# Fitting a helical minibinder to YjpA

The site on YjpA, an uncharacterized protein from Bacillus subtilis, mixes acidic side chains with aromatic and small nonpolar ones. A binder must cover the greasy surface while leaving nearby charges with water or a partner. All structures and binding effects described here are computed predictions, not laboratory measurements.

Target sequence: MYTYLMLTMRTEKFNQEHVAGHYEFLDRLQAEKRLKMFGPFSDATGGAYVIEADSLEEAAEIGHADPLVASGSSELTIKEWKLKK

Starting binder, 78 residues: SNRPGDTPEERERRREGRASALRIFFWTVEDAYDTFKFNLEEGLKAGSLRKIEKAIEQFIKDLATILRAYLRRLARIP

Predicted complex (target, then binder):
């Protein structure tokens, strides 16, 4: 298991209609014990969440199921994060 | 709500479903309000009544969208 930062920055195609589905998607990750933290940026430009996954390919598969990403409302950037304590 | 004959597990699943729907509702409202604040500030900086009016109108539309999504999620709870 590795830690991935999932950055979701709004595009010009952003639509509020996908935000509830995004939180439903995060709730499913929480139920699966994959979600570590999440939240929107205070300037309303996007948000981020942190997951555990076995690989970058798996993290990408998970992240592209996010309604914000699938709809084009947000652009996904993924970084494997070697967290320090 | 509870139904006659429900197991404890079924009752808990419904409680969790209702809690999830409500949590998603409030998070989504909070995000819509943050978006509204940003749009309103942009309109104020521009001195544009039209932009201010559009920010308010969009927020109202967003709230209606959010409420409908919440009600649909509640309706899907067994």
């Amino acid at each position: 298991m590795y830690t991935y930062l999932m950055l979701t920055m709004r595009t010009e195609k952003f639509n509020q209609e996908h935000v509830a589905g995004h939180y439903e998607f995060l709730d499913r990750l929480q139920a699966e014990k994959r979600l570590k933290m999440f939240g929107p940026f205070s300037d309303a430009t996007g948000g981020a969440y942190v997951i555990e996954a076995d690989s970058l390919e798996e993290a990408a598969e998970i992240g592209h199921a996010d309604p914000l990403v699938a709809s084009g409302s947000s652009e996904l950037t993924i970084k494997e994060w070697k967290l320090k304590k | 709500s509870n139904r006659p004959g429900d197991t404890p597990e079924e009752r808990e699943r419904r409680r969790e479903g209702r809690a999830s729907a409500l949590r998603i509702f409030f998070w989504t409202v909070e995000d819509a309000y943050d978006t509204f604040k940003f749009n309103l500030e942009e309109g104020l900086k521009a001195g544009s009544l039209r932009k201010i009016e559009k920010a308010i109108e969009q927020f109202i539309k967003d709230l209606a969208t959010i409420l409908r999504a919440y009600l649909r999620r509640l309706a899907r709870i067994p």

Residues belong to the binder unless labelled as the target's.

## 1. Ile24Val, Phe38Tyr and Thr65Ile

In the first helix, Ile24 rests against target Ala20, Tyr23 and Glu24, while Phe38 grazes target Asp43 and Ala44. Thr65, in the second helix, meets target Glu17.

Predicted binding is improved, making this the best design so far. Val24 keeps the same partners, Tyr38 settles against target Asp43, and Ile65 spans target Gln16 and Glu17. Fuller packing may explain the gain, though no single substitution can be credited.

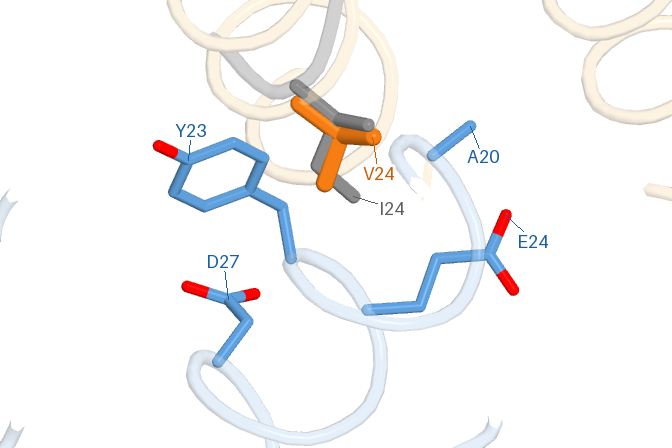
Ile24Val, with the old side chain gray, the new one orange, and target Ala20, Tyr23, Glu24 and Asp27 blue. Only one of the repeated predictions is pictured each time, with dashes for its possible hydrogen bonds; only those that persist from model to model count as bonds in the text.

## 2. Ser20Arg

Ser20, in the first helix, hydrogen-bonds to target Asp27.

The variant comes out far behind in the prediction and is dropped. Arg20 finds no lasting partner, and Arg23 loses its salt bridge to target Asp27, which pairs with Arg73 instead. In this background, the long side chain seems to upset the polar network.

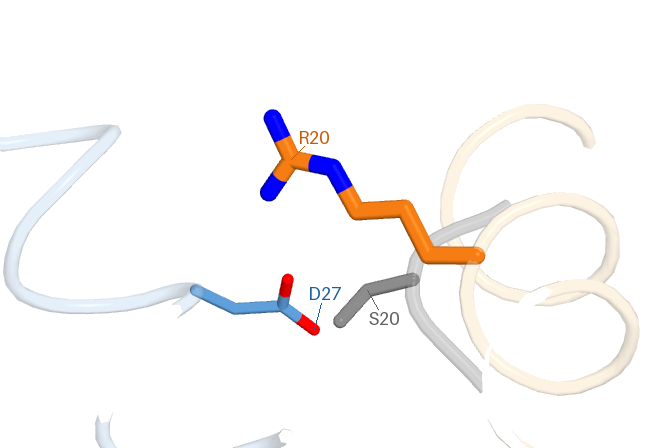
Ser20Arg beside target Asp27.

## 3. Ser20Gln, Asp62Glu and Arg73Asn

Ser20 bonds to target Asp27; on the second helix, Asp62 and Arg73 lie against target Gln16 and Glu24, respectively.

Together, the substitutions are predicted to impair binding and are not kept. Gln20 and Glu62 preserve the old contacts, while target Glu24 gains a hydrogen bond from Asn73 and a salt bridge from Arg76. These contacts do not explain the loss.

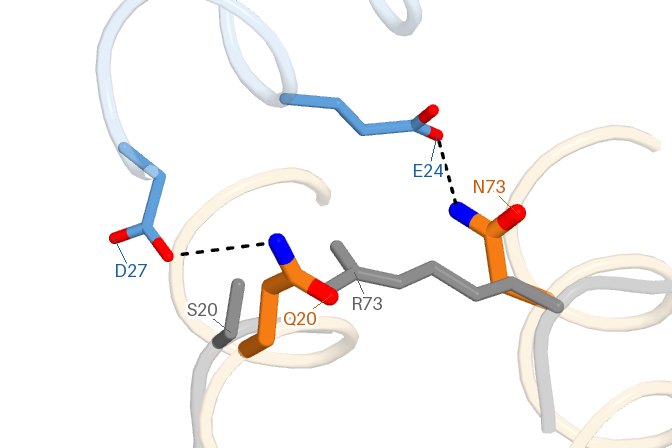
Ser20Gln and Arg73Asn with target Glu24 and Asp27.

## 4. Arg73Ala

Arg73 leans on target Glu24 without forming a salt bridge.

Alanine comes out slightly ahead in the prediction and is carried forward. It only brushes target Glu24, which now pairs with Arg76. Shortening the side chain may make room for a better-placed charge, although the same bridge did not rescue variant 3.

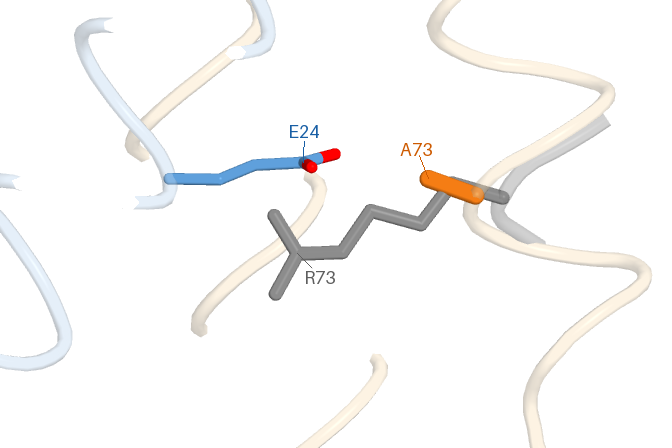
Arg73Ala beside target Glu24.

## 5. Trp27Tyr and Glu30His

Trp27, in the first helix, lies against the rings of target Tyr23 and Phe38. Glu30 has no persistent target contact.

Predicted binding is essentially unchanged, so neither substitution is retained. Tyr27 touches both rings, His30 stays free, and Thr35 gains a hydrogen bond to target Arg10. A smaller aromatic group apparently suffices here.

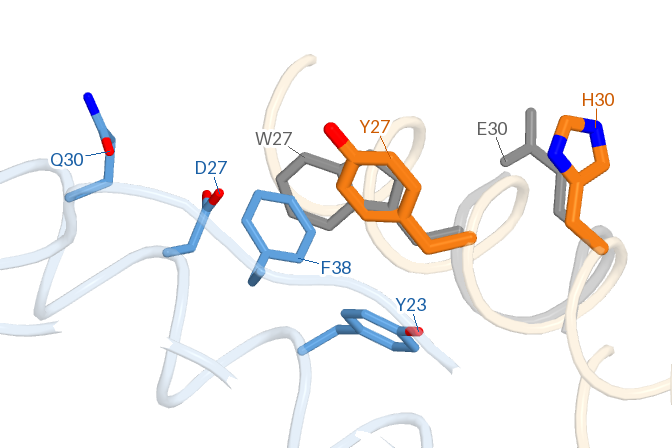
Trp27Tyr and Glu30His with target Tyr23, Asp27, Gln30 and Phe38.

## 6. Trp27Tyr, Glu30Asp and Ala64Lys

Of the original residues, only Trp27 engages the target, at its aromatic patch.

The prediction is about level, and the best design so far stands. Tyr27 covers the patch, while Asp30 and Lys64 make no lasting contact. Asp31 trades packing against target Tyr23 and Pro40 for contact with target Val19 and a salt bridge to target Arg10, perhaps an even exchange.

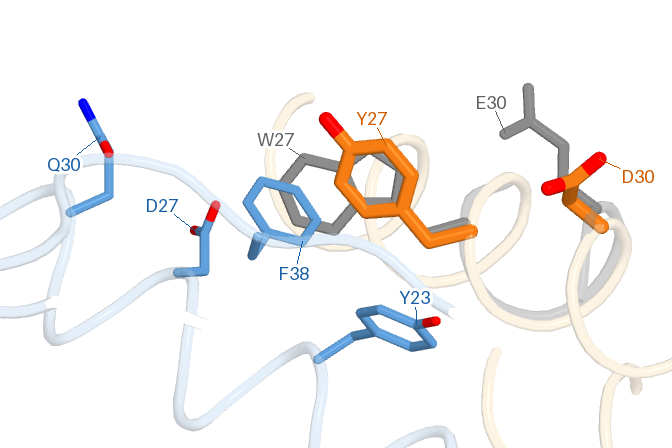
Trp27Tyr and Glu30Asp near target Tyr23 and Phe38.

## 7. Ser1Asn, Phe26Leu and Trp27Tyr

Ser1, at the chain's start, and Phe26, in the first helix, lack steady target partners; Trp27 meets target Tyr23 and Phe38.

Little changes in predicted binding, and the variant is set aside. Tyr27 keeps the aromatic contacts, and Asp31 shifts as in variant 6. Asn1 and Leu26 probably matter little because neither engages the target.

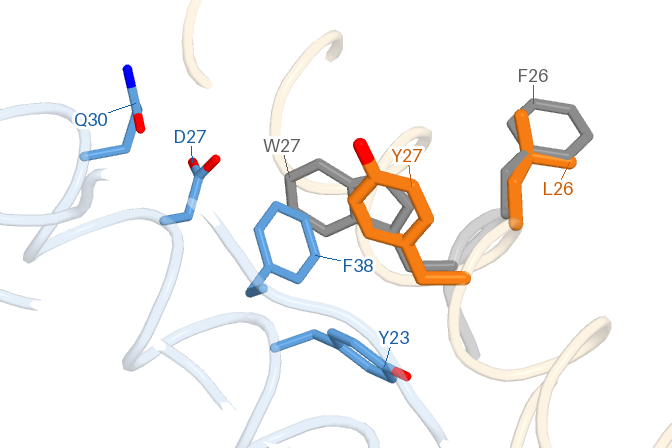
Phe26Leu and Trp27Tyr with target Tyr23 and Phe38.

## 8. Ser20Arg, Trp27Tyr and Tyr38Phe

Ser20 bonds to target Asp27, Trp27 covers the aromatic patch, and Tyr38 rests on Asp43 in a target loop.

The combination roughly ties in the prediction and is not adopted. Tyr27 holds the patch, and Phe38 only skims target Asp43. Unlike in variant 2, Arg20 lies against target Asp27 and the Arg23 salt bridge survives. Arginine's cost thus appears to depend on context, possibly on whether Arg73 is there to compete.

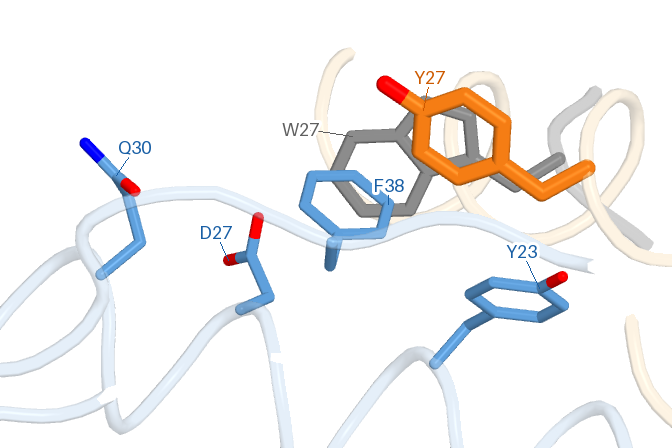
Trp27Tyr with target Tyr23, Asp27, Gln30 and Phe38.

## 9. Asp34Val and Glu57Arg

Neither Asp34, in the first helix, nor Glu57, in the second, touches the target consistently.

The pair is predicted to stabilize the complex, and both join the best design so far. Val34 sits against target Pro40 and Ser42, and Asp31 gains a salt bridge to target Arg10. Valine plausibly suits the nonpolar proline ring better than a carboxylate, which is costly to strip of water. Arg57 finds no partner, but its contribution cannot be separated out.

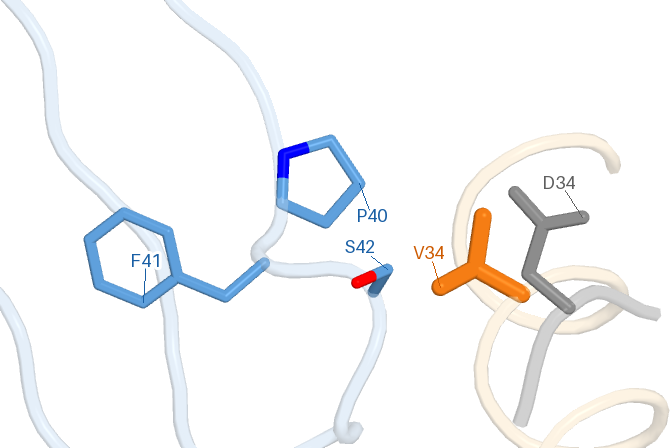
Asp34Val beside target Pro40, Phe41 and Ser42.

## 10. Thr28Ser and Phe59Tyr

Thr28 nestles against Val19 and Ala20 on the target's helix, whereas Phe59 has no regular target partner.

Predicted binding stays about the same, and neither is kept. Lacking threonine's methyl group, Ser28 only grazes that helix, and Tyr59 remains unengaged. The methyl's packing seems to contribute little.

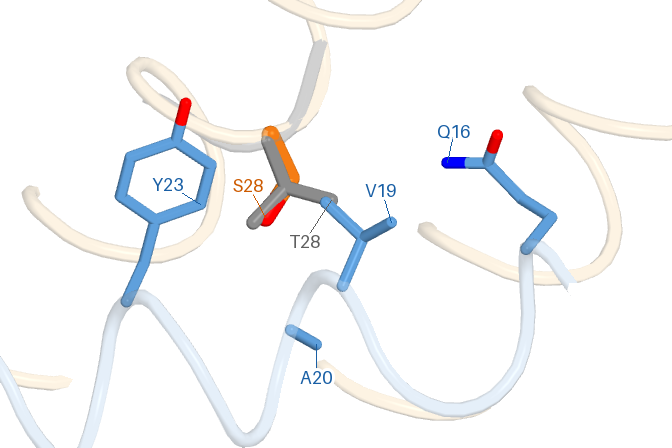
Thr28Ser with target Gln16, Val19, Ala20 and Tyr23.

## 11. Trp27Arg

In the best design so far, Trp27 contacts target Tyr23, Asp27 and Phe38.

Arginine is roughly neutral in the prediction, so tryptophan stays. Arg27 still lies against both rings, adding a salt bridge to target Asp27 and a hydrogen bond to target Gln30. These may merely repay the cost of partly burying a charge.

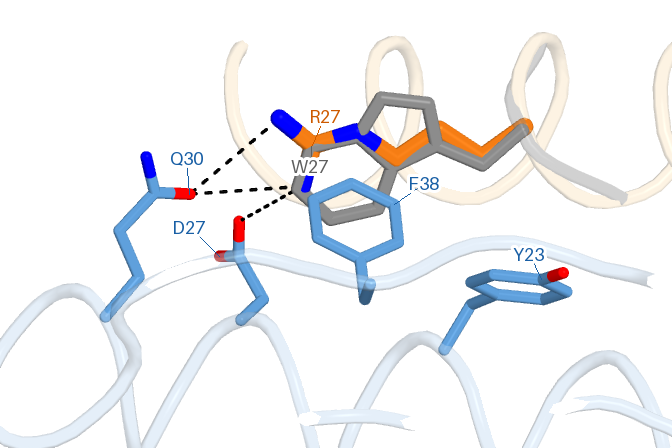
Trp27Arg among target Tyr23, Asp27, Gln30 and Phe38.

## 12. Val24Lys

Val24 fits against Ala20, Tyr23 and Glu24 on the target's helix.

Predicted binding is sharply reduced, and valine remains. Lys24 forms a salt bridge with target Asp27 but leaves target Ala20 and Glu24, while Ser20 and Arg23 lose their bonds to that aspartate. The new charge pair probably cannot make up for the packing and polar bonds it displaces.

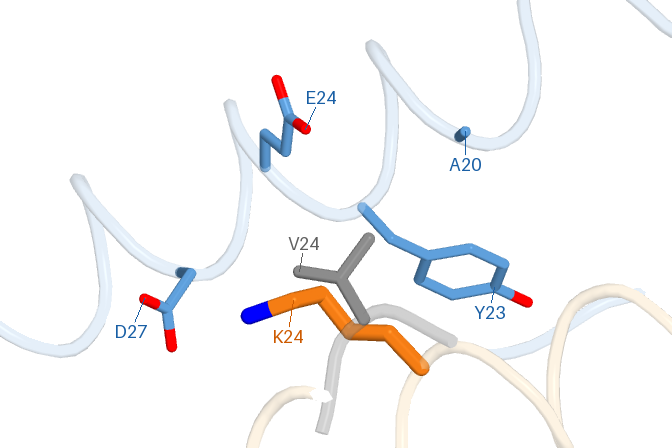
Val24Lys with target Ala20, Tyr23, Glu24 and Asp27.

## 13. Thr28Ser, Asp31Ala and Asp62Asn

Thr28 touches target Val19 and Ala20, and Asp62 meets target Gln16. Asp31 pairs with target Arg10, hydrogen-bonds to target Tyr23, and also contacts target Val19 and Pro40.

There is no clear shift in predicted binding, and the variant is left aside. Ser28 loosens, Ala31 retains only packing against target Tyr23 and Pro40, and Asn62 adds a hydrogen bond to target Gln16. Either the polar bonds of Asp31 bring little net benefit, or the other substitutions compensate.

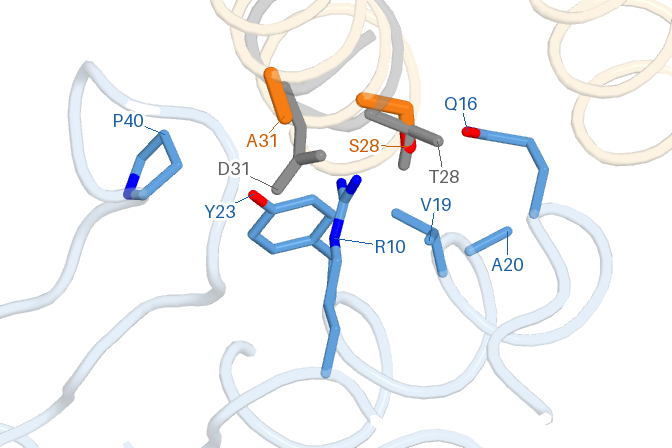
Asp31Ala and Thr28Ser with target Arg10, Val19, Ala20, Tyr23 and Pro40.

## 14. Trp27Val

Trp27 spreads its indole ring across target Tyr23, Asp27 and Phe38.

Valine leaves predicted binding about where it was and is not taken up. It loses target Asp27 but reaches both aromatic rings, suggesting that modest nonpolar contact is enough.

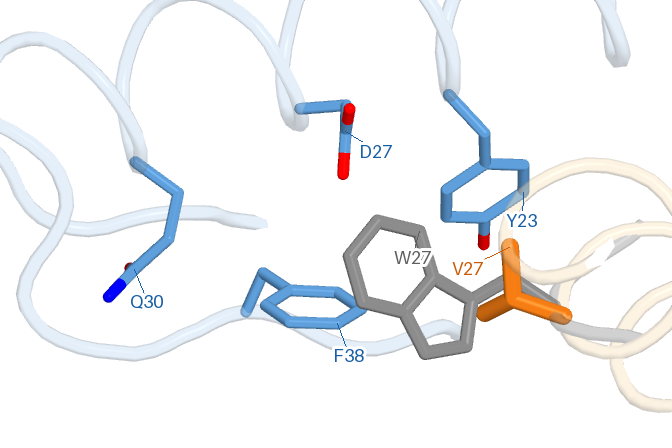
Trp27Val near target Tyr23, Asp27 and Phe38.

## What YjpA asks of a binder

Variant 9 is the best overall, far ahead of the start in the prediction. It carries Ile24Val, Asp34Val, Phe38Tyr, Glu57Arg, Thr65Ile and Arg73Ala.

Final sequence: SNRPGDTPEERERRREGRASALRVFFWTVEDAYVTFKYNLEEGLKAGSLRKIEKAIRQFIKDLAIILRAYLRALARIP

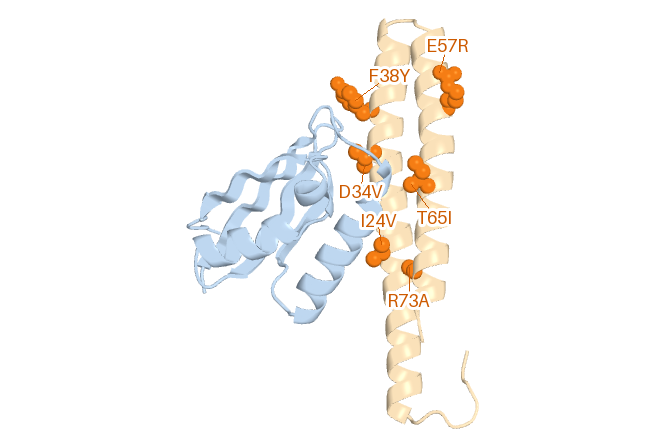
The final complex, with the target pale blue, the binder pale orange, and side chains that differ from the start as orange spheres.

The predictions favor branched nonpolar side chains at positions 24 and 65 against the target's helix, valine at 34 beside target Pro40, and tyrosine at 38 along the target's loop, although these all arrived in combinations. They also favor Ser20 and Arg23 as partners for target Asp27, and a small residue at 73 with Arg76 serving target Glu24.

Position 27 covers target Tyr23 and Phe38 about equally well with aromatic, aliphatic or arginine side chains, and positions 28 and 31 tolerate smaller residues in the combinations tried. The thing to avoid is a long positive side chain at 24, or in some backgrounds at 20, that breaks up the existing bonds to target Asp27.